# Mutating a minibinder against ThiS

The target is the thiamine biosynthesis protein ThiS from Pseudomonadota, a small sulfur carrier.

Target sequence: MITLTLNGEELQLEDNTNIVQLLQKLNLENKRLAVEINQQIVSRSDFNHHILQNQDKVEIVQAIGGGCNNQKY

Starting minibinder, 78 residues: SLRDAVVRLAEEVFARQRGPITLGDLTNRIHELDRREGGPYSRLQILLMLAAILGSPDDAKVNERRATRDEFVAAANQ

A model of the two together, with the target as the first chain:
Amino acid sequence: MITLTLNGEELQLEDNTNIVQLLQKLNLENKRLAVEINQQIVSRSDFNHHILQNQDKVEIVQAIGGGCNNQKY
Amino acid sequence: SLRDAVVRLAEEVFARQRGPITLGDLTNRIHELDRREGGPYSRLQILLMLAAILGSPDDAKVNERRATRDEFVAAANQ
């Protein structure tokens, strides 16, 4: 088990969880969104290869309402 | 608004930019300028707005997708 923060809230995940699996757990896998880990943007093409680590600081922002107001998940 | 800030700050970045710039670099430069002005926008908000303006999917490869000033100006006026 690892513990990370997602938008400032703690979350426990199994070891070897990638970003795709995280998004699936949150029901976000088909949403327009962007992901930042430890203040570095992660390209969506890397989601499948990026293994989340203990104590990672994850931010997710979802596009809502045509792009004028993108909001934290 | 987020869109107005992104458009205005992108023009400042392009004023000093020679040639195309990746979405990732453009995002970081806009974010730096926004923070210097005391703006509230996160890097991710800026990235998603840039993608929306350029008509790029949100899964754009941030270090591979490039934009030119002319492309951005044309897209922002749509």
């Amino acid at each position: 088990m690892i513990t990370l923060t997602l938008n400032g809230e703690e979350l426990q995940l199994e070891d070897n969880t990638n970003i795709v699996q995280l998004l699936q757990k949150l029901n976000l896998e088909n949403k327009r969104l962007a992901v930042e880990i430890n203040q570095q943007i992660v390209s969506r093409s890397d989601f499948n290869h990026h293994i989340l680590q203990n104590q990672d600081k994850v931010e997710i922002v979802q596009a809502i309402g045509g792009g004028c107001n993108n909001q934290k998940y | 608004s987020l869109r107005d800030a992104v458009v205005r700050l992108a023009e400042e970045v392009f004023a000093r930019q020679r040639g195309p710039i990746t979405l990732g670099d453009l995002t970081n430069r806009i974010h730096e300028l926004d923070r210097r002005e005391g703006g509230p926008y996160s890097r991710l908000q800026i990235l998603l707005m840039l993608a929306a303006i350029l008509g790029s999917p949100d899964d754009a490869k941030v270090n591979e997708r490039r934009a030119t000033r002319d492309e951005f100006v044309a897209a922002a006026n749509q």

The site centres on the target's strands, where nonpolar Leu33, Ala34, Val35, Ile60 and Val61 lie alongside acidic Glu36 and Glu59, with Ile41 in a neighbouring loop. The binder's third helix lays Leu44, Leu47 and Leu48 across this surface, and its Arg43 forms a salt bridge with target Glu36. The binder loop that follows reaches target Arg32 and Arg44.

All structures and outcomes here are computed predictions, and none has been measured.

## Trial 1

Binder Leu47, in the third helix, rests against target Ile41. The mutation is Leu47 to Asn.

It is predicted to be strongly deleterious, and the binder can no longer be placed reliably. A small polar amide is probably a poor partner for isoleucine. The starting sequence remains the working design.

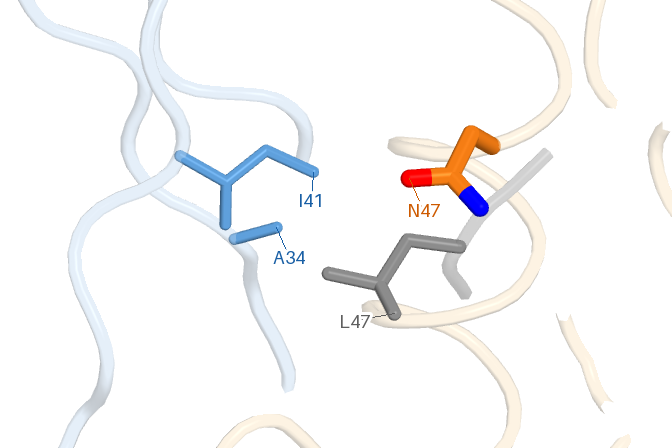
Leu47 to Asn, with the old side chain in gray, the new one in orange, and target Ala34 and Ile41 in blue. Each close-up shows one of several predicted models, with close polar atoms joined by dashes; the text follows the consensus of the predictions, so the two can differ.

## Trial 2

The third helix takes Leu47 to His, Ala51 to Arg and Ala52 to Asp. Leu47 touches target Ile41, while neither alanine has a consistent contact.

The combination is predicted to improve binding and becomes the working design. His47 keeps the contact with target Ile41, perhaps because its ring offers a broader face than asparagine. Arg51 finds no steady partner, Asp52 only grazes target Gly66, and binder Val62 leaves target Ile41. These contacts do not explain the gain, and no single mutation can be credited.

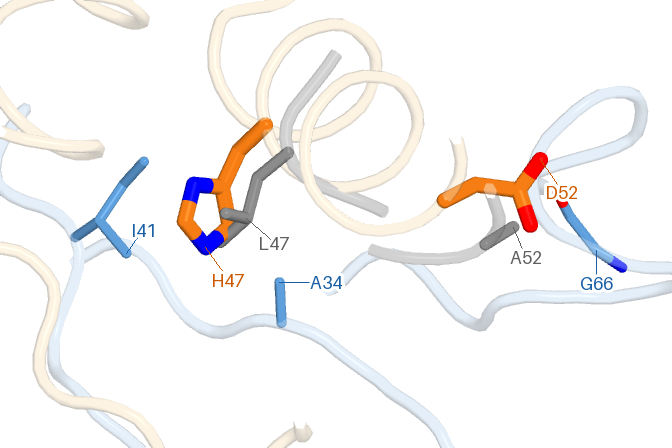
Leu47 to His and Ala52 to Asp, with target Ala34, Ile41 and Gly66.

## Trial 3

The mutations are Gln45 to Glu and His47 to Arg in the third helix, and Lys61 to His in the loop. Gln45 brushes target Asn70, His47 meets target Ile41, and Lys61 lies against target Ser43 while pairing with target Asp46.

The modelled interaction gets much weaker, with no dependable placement. Losing the lysine's salt bridge or putting a charge beside target Ile41 could each contribute.

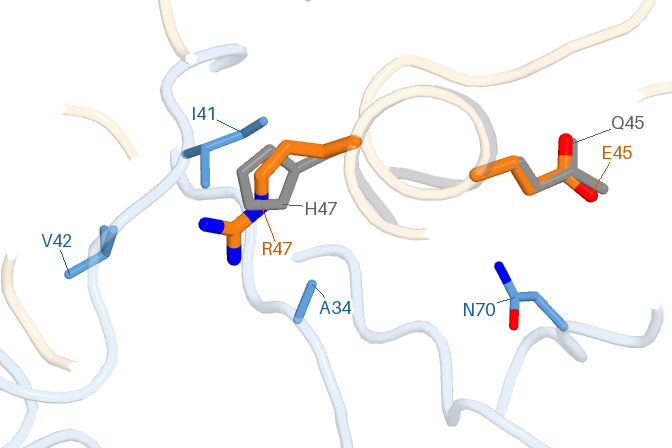
His47 to Arg and Gln45 to Glu, overlaid on the earlier pose, with target Ala34, Ile41, Val42 and Asn70.

## Trial 4

In the binder's loop, Asp58 to Gly replaces a side chain that forms a salt bridge with target Arg32.

The mutation is predicted to impair binding. Gly58 only skims target Arg44, although binder Met49 gains contact with target Gly67. The missing charge pair is a likely cause, and glycine may also loosen the loop.

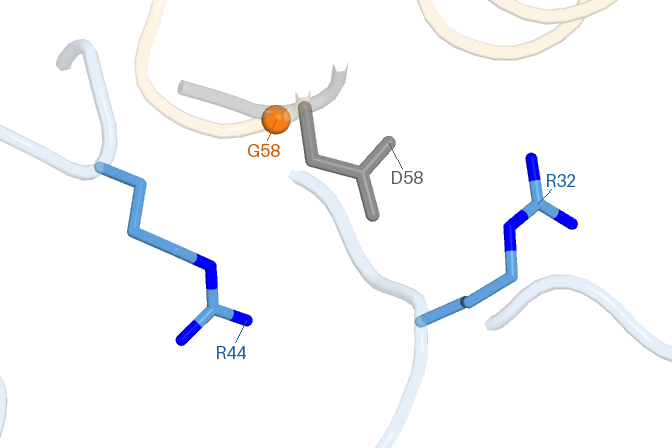
Asp58 to Gly, with target Arg32 and Arg44.

## Trial 5

Asp58 to Asn exchanges the same partner of target Arg32 for a neutral residue of similar shape.

This is predicted to be deleterious. Asn58 settles against target Arg44 and the salt bridge is gone. Binder Gln45 gains a backbone hydrogen bond to target Asn70, and binder Val62 meets target Ser43, but these do not compensate. Alongside the glycine result, this suggests that the negative charge matters in this pose.

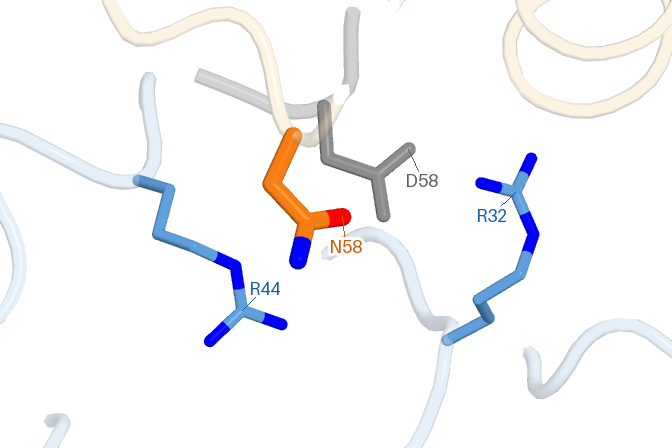
Asp58 to Asn, with target Arg32 and Arg44.

## Trial 6

Val62 to Phe enlarges a binder loop residue whose backbone hydrogen-bonds to target Ser43.

The modelled interaction gets much stronger, and this variant becomes the working design. Phe62 itself has no consistent target contact, but the pose shifts. Binder Leu2, in the first helix, now makes backbone hydrogen bonds to target Cys68 and Asn69 and leans on the latter. Binder Leu48 leaves target Ala34, and the salt bridges from binder Asp58 and Lys61 to target Arg32 and Asp46 disappear. The benefit appears indirect, perhaps because the bulky ring alters how the loop sits within the binder.

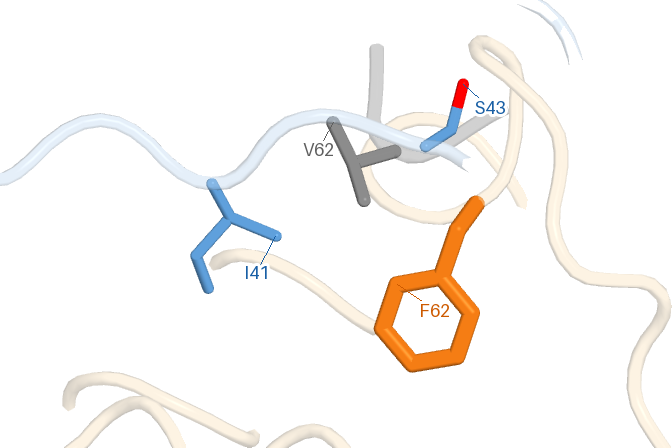
Val62 to Phe, with target Ile41 and Ser43.

## Trial 7

Arg3 to Lys and Arg16 to Glu, in the first helix, accompany Asp58 to Gly. Arg3 touches target Cys68 and shares a backbone hydrogen bond with it, while Arg16 has no regular target partner. Asp58 now sits against target Ser43 and Arg44, hydrogen-bonding to the backbone of target Arg44 and Ser45.

The set is predicted to impair binding severely, and no clear binding mode emerges. Disruption of the loop's hydrogen bonds is plausible, though this trial cannot separate the mutations.

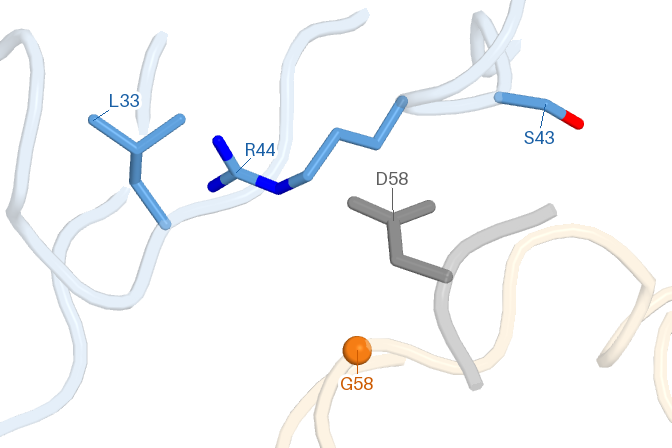
Asp58 to Gly, with target Leu33, Ser43 and Arg44.

## Trial 8

Asp58 to Gly is now made alone, where the aspartate meets the target from Ser43 to Ser45.

It is predicted to be strongly deleterious and leaves the binder's position uncertain, so it could account for trial 7 by itself. The cost is greater than in trial 4, probably because the shifted pose relies more on this residue's hydrogen bonds and on a firm loop.

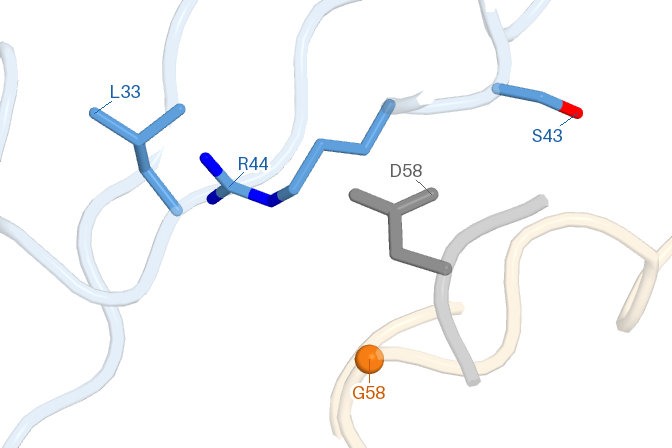
Asp58 to Gly alone, beside target Leu33, Ser43 and Arg44.

## Trial 9

This trial combines Arg3 to Phe, Leu44 to His and Asp58 to Thr. Leu44 nestles among target Ala34, Val35, Glu36, Ile41, Glu59, Ile60 and Val61. Arg3 bonds to target Cys68, and Asp58 to target Arg44 and Ser45.

The modelled interaction becomes far weaker, without a trustworthy structure of the complex. Burying a polar ring at the centre of the site may be costly, but the other mutations also alter interface residues.

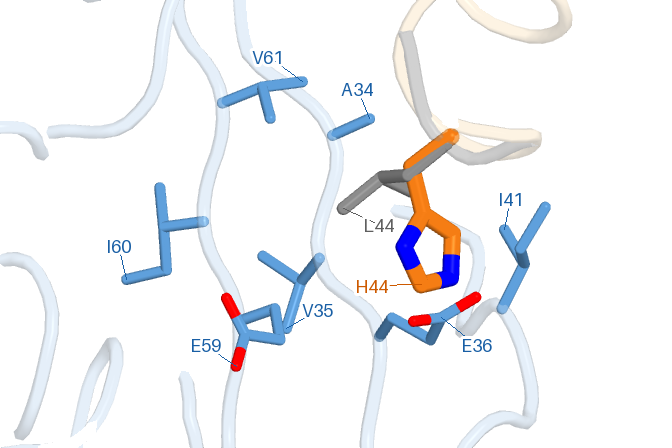
Leu44 to His, overlaid on the earlier pose, with target residues including Ala34, Ile41 and Val61.

## Trial 10

In the shifted pose, binder Asp52 forms a salt bridge from the third helix to target Arg32. The mutation is Asp52 to Gln.

Binding is predicted to be greatly impaired. Gln52 makes only glancing contact with target Ala63, Gly67 and Asn70. Binder Asp58 leaves target Ser43, and binder Ala60 loses its backbone hydrogen bonds to target Ser43 and Ser45. The salt bridge may therefore help hold the nearby loop in place.

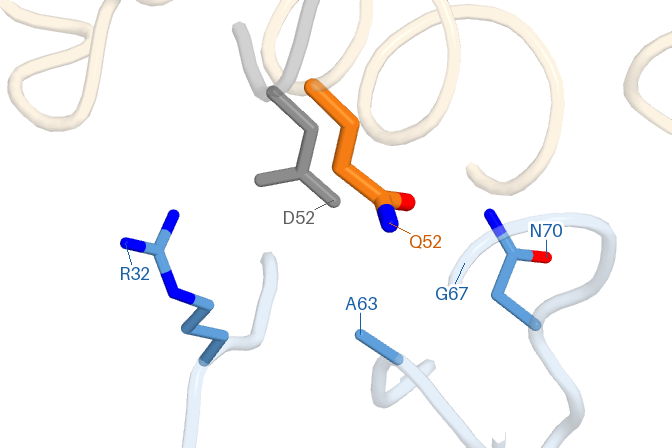
Asp52 to Gln, with target Arg32, Ala63, Gly67 and Asn70.

## Trial 11

His47 to Gly changes the binder residue lying against target Ile41.

The mutation is predicted to be highly deleterious, and the binder finds no settled position. Glycine offers no side chain to cover the isoleucine and tends to destabilize helices, and either effect could matter.

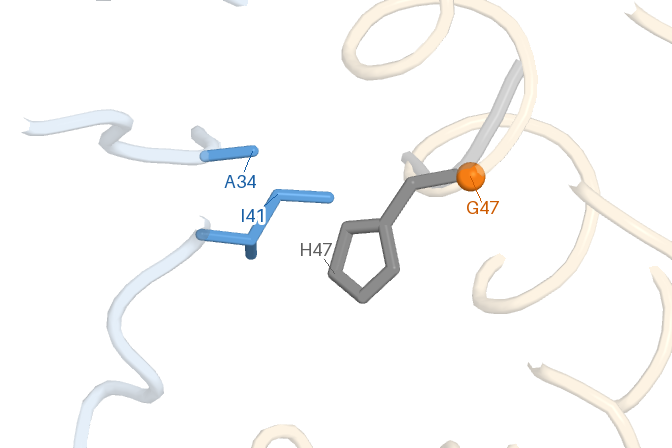
His47 to Gly, overlaid on the earlier pose, with target Ala34 and Ile41.

## Trial 12

The mutations are Leu2 to Arg, Leu48 to His and Arg51 to Leu. Leu2 engages target Cys68 through Asn70, and Leu48 contacts target Leu33, Val61, Gln62 and Asn70. Arg51 now hydrogen-bonds to the backbone of target Leu33.

The modelled interaction weakens sharply, and new contacts cannot be assigned with confidence. Both leucines become polar and a hydrogen-bond donor is removed, so there are several possible causes.

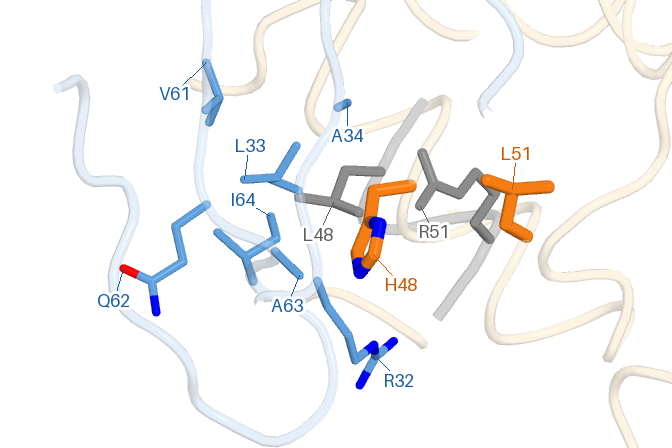
Leu48 to His and Arg51 to Leu, with target residues including Leu33, Val61 and Gln62.

## Trial 13

Leu2 to Ala shortens a binder side chain that rests on target Asn69 and Asn70. Its backbone bonds to target Cys68 and Asn69.

This is predicted to impair binding markedly. Ala2 keeps its contacts with target Asn69 but loses the others. Binder Arg3 loses its backbone bond to target Cys68, Met49 its contact with that cysteine, and Gln45 a hydrogen bond to target Asn70, while Leu48 gains target Ala63. The leucine's bulk seems to help align this target segment for hydrogen bonding.

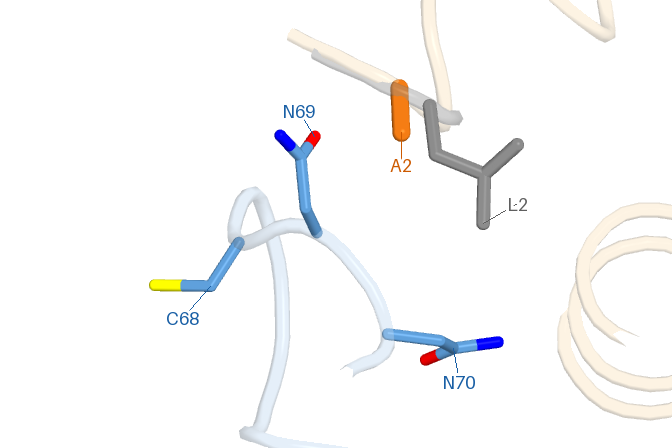
Leu2 to Ala, with target Cys68, Asn69 and Asn70.

## Trial 14

Leu44 to Tyr, Met49 to Pro and Asp58 to Glu are made together. Leu44 sits on the target's strands, Met49 touches target Cys68 and Asn69, and Asp58 meets target Ser43 through Ser45.

The combination is predicted to be strongly deleterious, with no reliable arrangement of the two chains. Tyrosine may crowd the site, proline may distort the third helix, and glutamate may overreach the aspartate's partners.

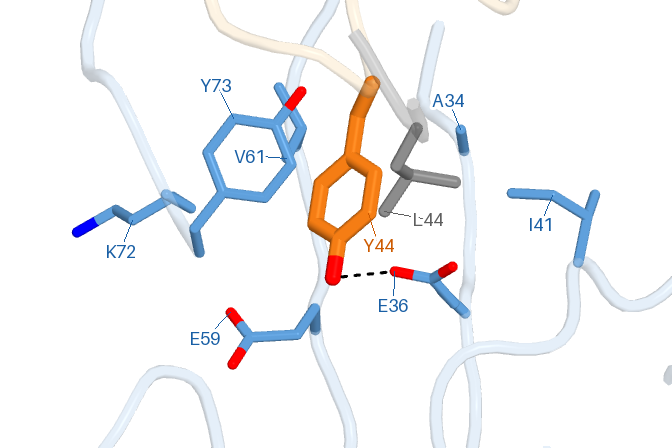
Leu44 to Tyr, with target residues including Ala34, Glu36, Ile41 and Val61.

## Trial 15

Leu44 to Phe places an aromatic ring at the binder position surrounded by target Ala34, Ile41, Val61 and their neighbours.

The modelled interaction gets much weaker, and the placement becomes doubtful. Since phenylalanine is also hydrophobic, size and shape probably matter here as well.

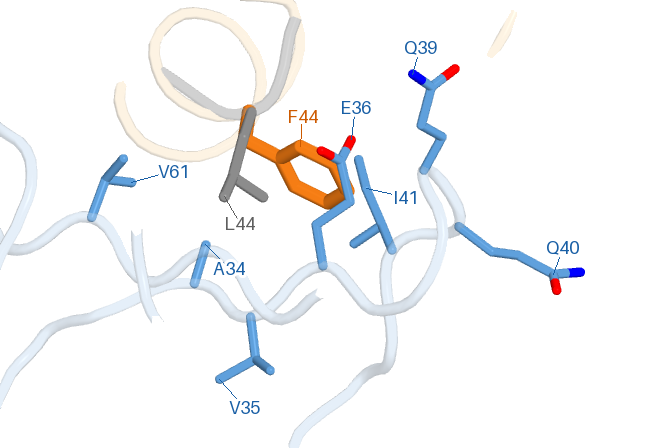
Leu44 to Phe, overlaid on the earlier pose, with target residues including Ala34, Glu36, Ile41 and Val61.

## Trial 16

Binder Gln45 lies against target Val61 and Asn70, hydrogen-bonding to the asparagine's backbone and side chain. The mutation is Gln45 to Thr.

It is predicted to impair binding heavily, leaving no well-defined complex. Threonine is probably too short to reproduce the amide's bonds, and its branching is less suited to a helix.

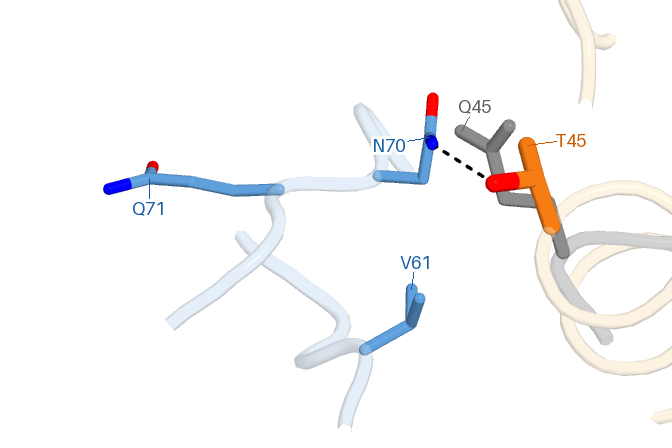
Gln45 to Thr, with target Val61, Asn70 and Gln71.

## Trial 17

This variant carries Arg3 to Gln, Leu48 to Trp and Arg51 to Gln. The arginines bond to the backbone of target Cys68 and Leu33, respectively, and Leu48 sits against target Leu33 and Val61.

Together they are predicted to be highly deleterious, and the pose is unresolved. Tryptophan may be too large for the leucine's space, though its effect is not isolated.

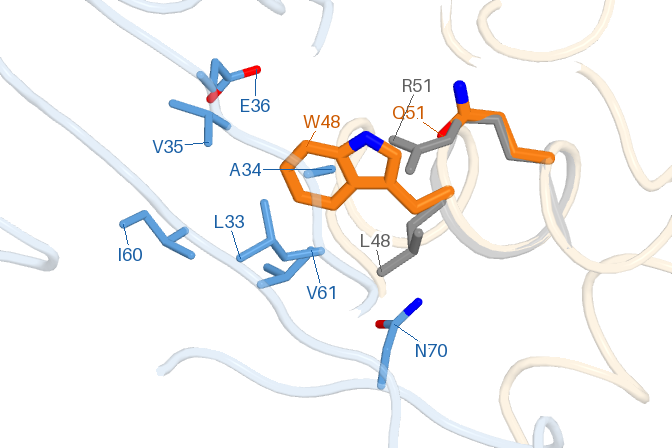
Leu48 to Trp and Arg51 to Gln, overlaid on the earlier pose, with target residues including Leu33, Val61 and Asn70.

## Trial 18

The mutations are Ser1 to Tyr, Arg3 to Val and Leu44 to Ile. Ser1, at the binder's tip, lightly touches target Cys68 and Asn69. Arg3 bonds to that cysteine, and Leu44 occupies the centre of the site.

The modelled interaction is far weaker, and its geometry is uncertain. Isoleucine's different branching might spoil the fit, but the changes at the binder's N terminus could equally be responsible.

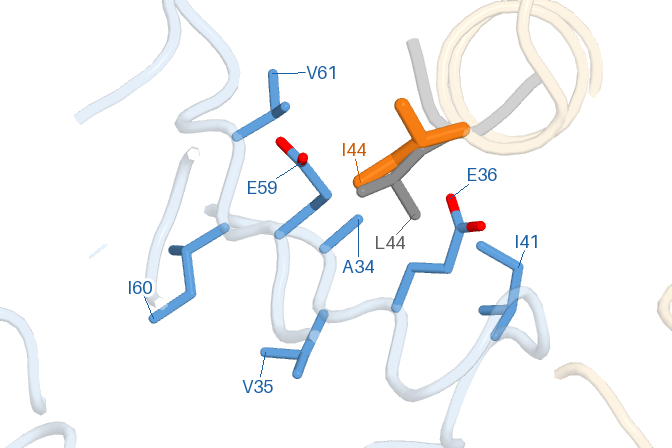
Leu44 to Ile, with target residues including Ala34, Val35, Ile41 and Val61.

## Trial 19

Arg51 to Ala comes with the loop mutations Ser56 to Leu and Asp58 to Leu. Arg51 bonds to the backbone of target Leu33, and Asp58 to that of target Arg44 and Ser45. Ser56 has no lasting target contact.

The set is predicted to impair binding severely, and the binder cannot be positioned with confidence. The loss of hydrogen-bonding side chains at binder positions 51 and 58 is a plausible reason.

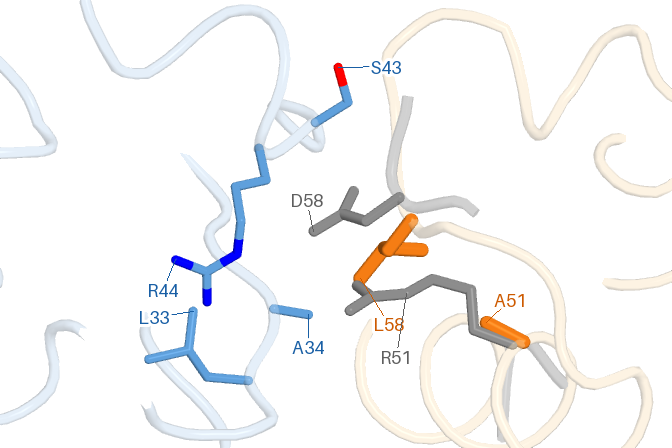
Asp58 to Leu and Arg51 to Ala, overlaid on the earlier pose, with target Leu33, Ala34, Ser43 and Arg44.

## The best design and what the predictions favor

The best design is that of trial 6, carrying Leu47 to His, Ala51 to Arg, Ala52 to Asp and Val62 to Phe. Its interface is predicted with confidence, and its modelled interaction is much stronger than the starting design's.

Final sequence: SLRDAVVRLAEEVFARQRGPITLGDLTNRIHELDRREGGPYSRLQIHLMLRDILGSPDDAKFNERRATRDEFVAAANQ

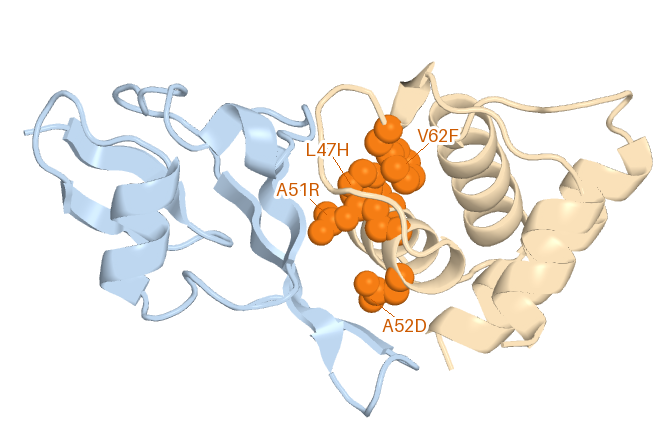
The final complex, with the target in pale blue, the binder in pale orange, and side chains that differ from the start as orange spheres.

At the centre of the site, the predictions favor a helix presenting leucines at binder positions 44 and 48 to the target's strands. Phenylalanine at 44 is disfavored on its own, while other replacements at these positions fare poorly in combinations that leave the cause open. Position 47 appears to need enough surface to cover target Ile41, which histidine or leucine supplies and asparagine or glycine does not.

Around this core, the predictions favor binder Gln45 for hydrogen bonds to target Asn70, Asp52 for a salt bridge with target Arg32, and Asp58 against target Ser43 through Ser45. Binder Arg43 pairs with target Glu36 and Arg51 with the backbone of target Leu33, though neither is tested alone. Binder Phe62 seems to promote a pose in which Leu2 helps hold the target's Cys68 to Asn70 segment.

The changes to avoid, on these predictions, are an aromatic ring in place of binder Leu44, shorter side chains at Leu2 or Gln45, glycine at 47 or 58, and removal of the charge from Asp52 or Asp58.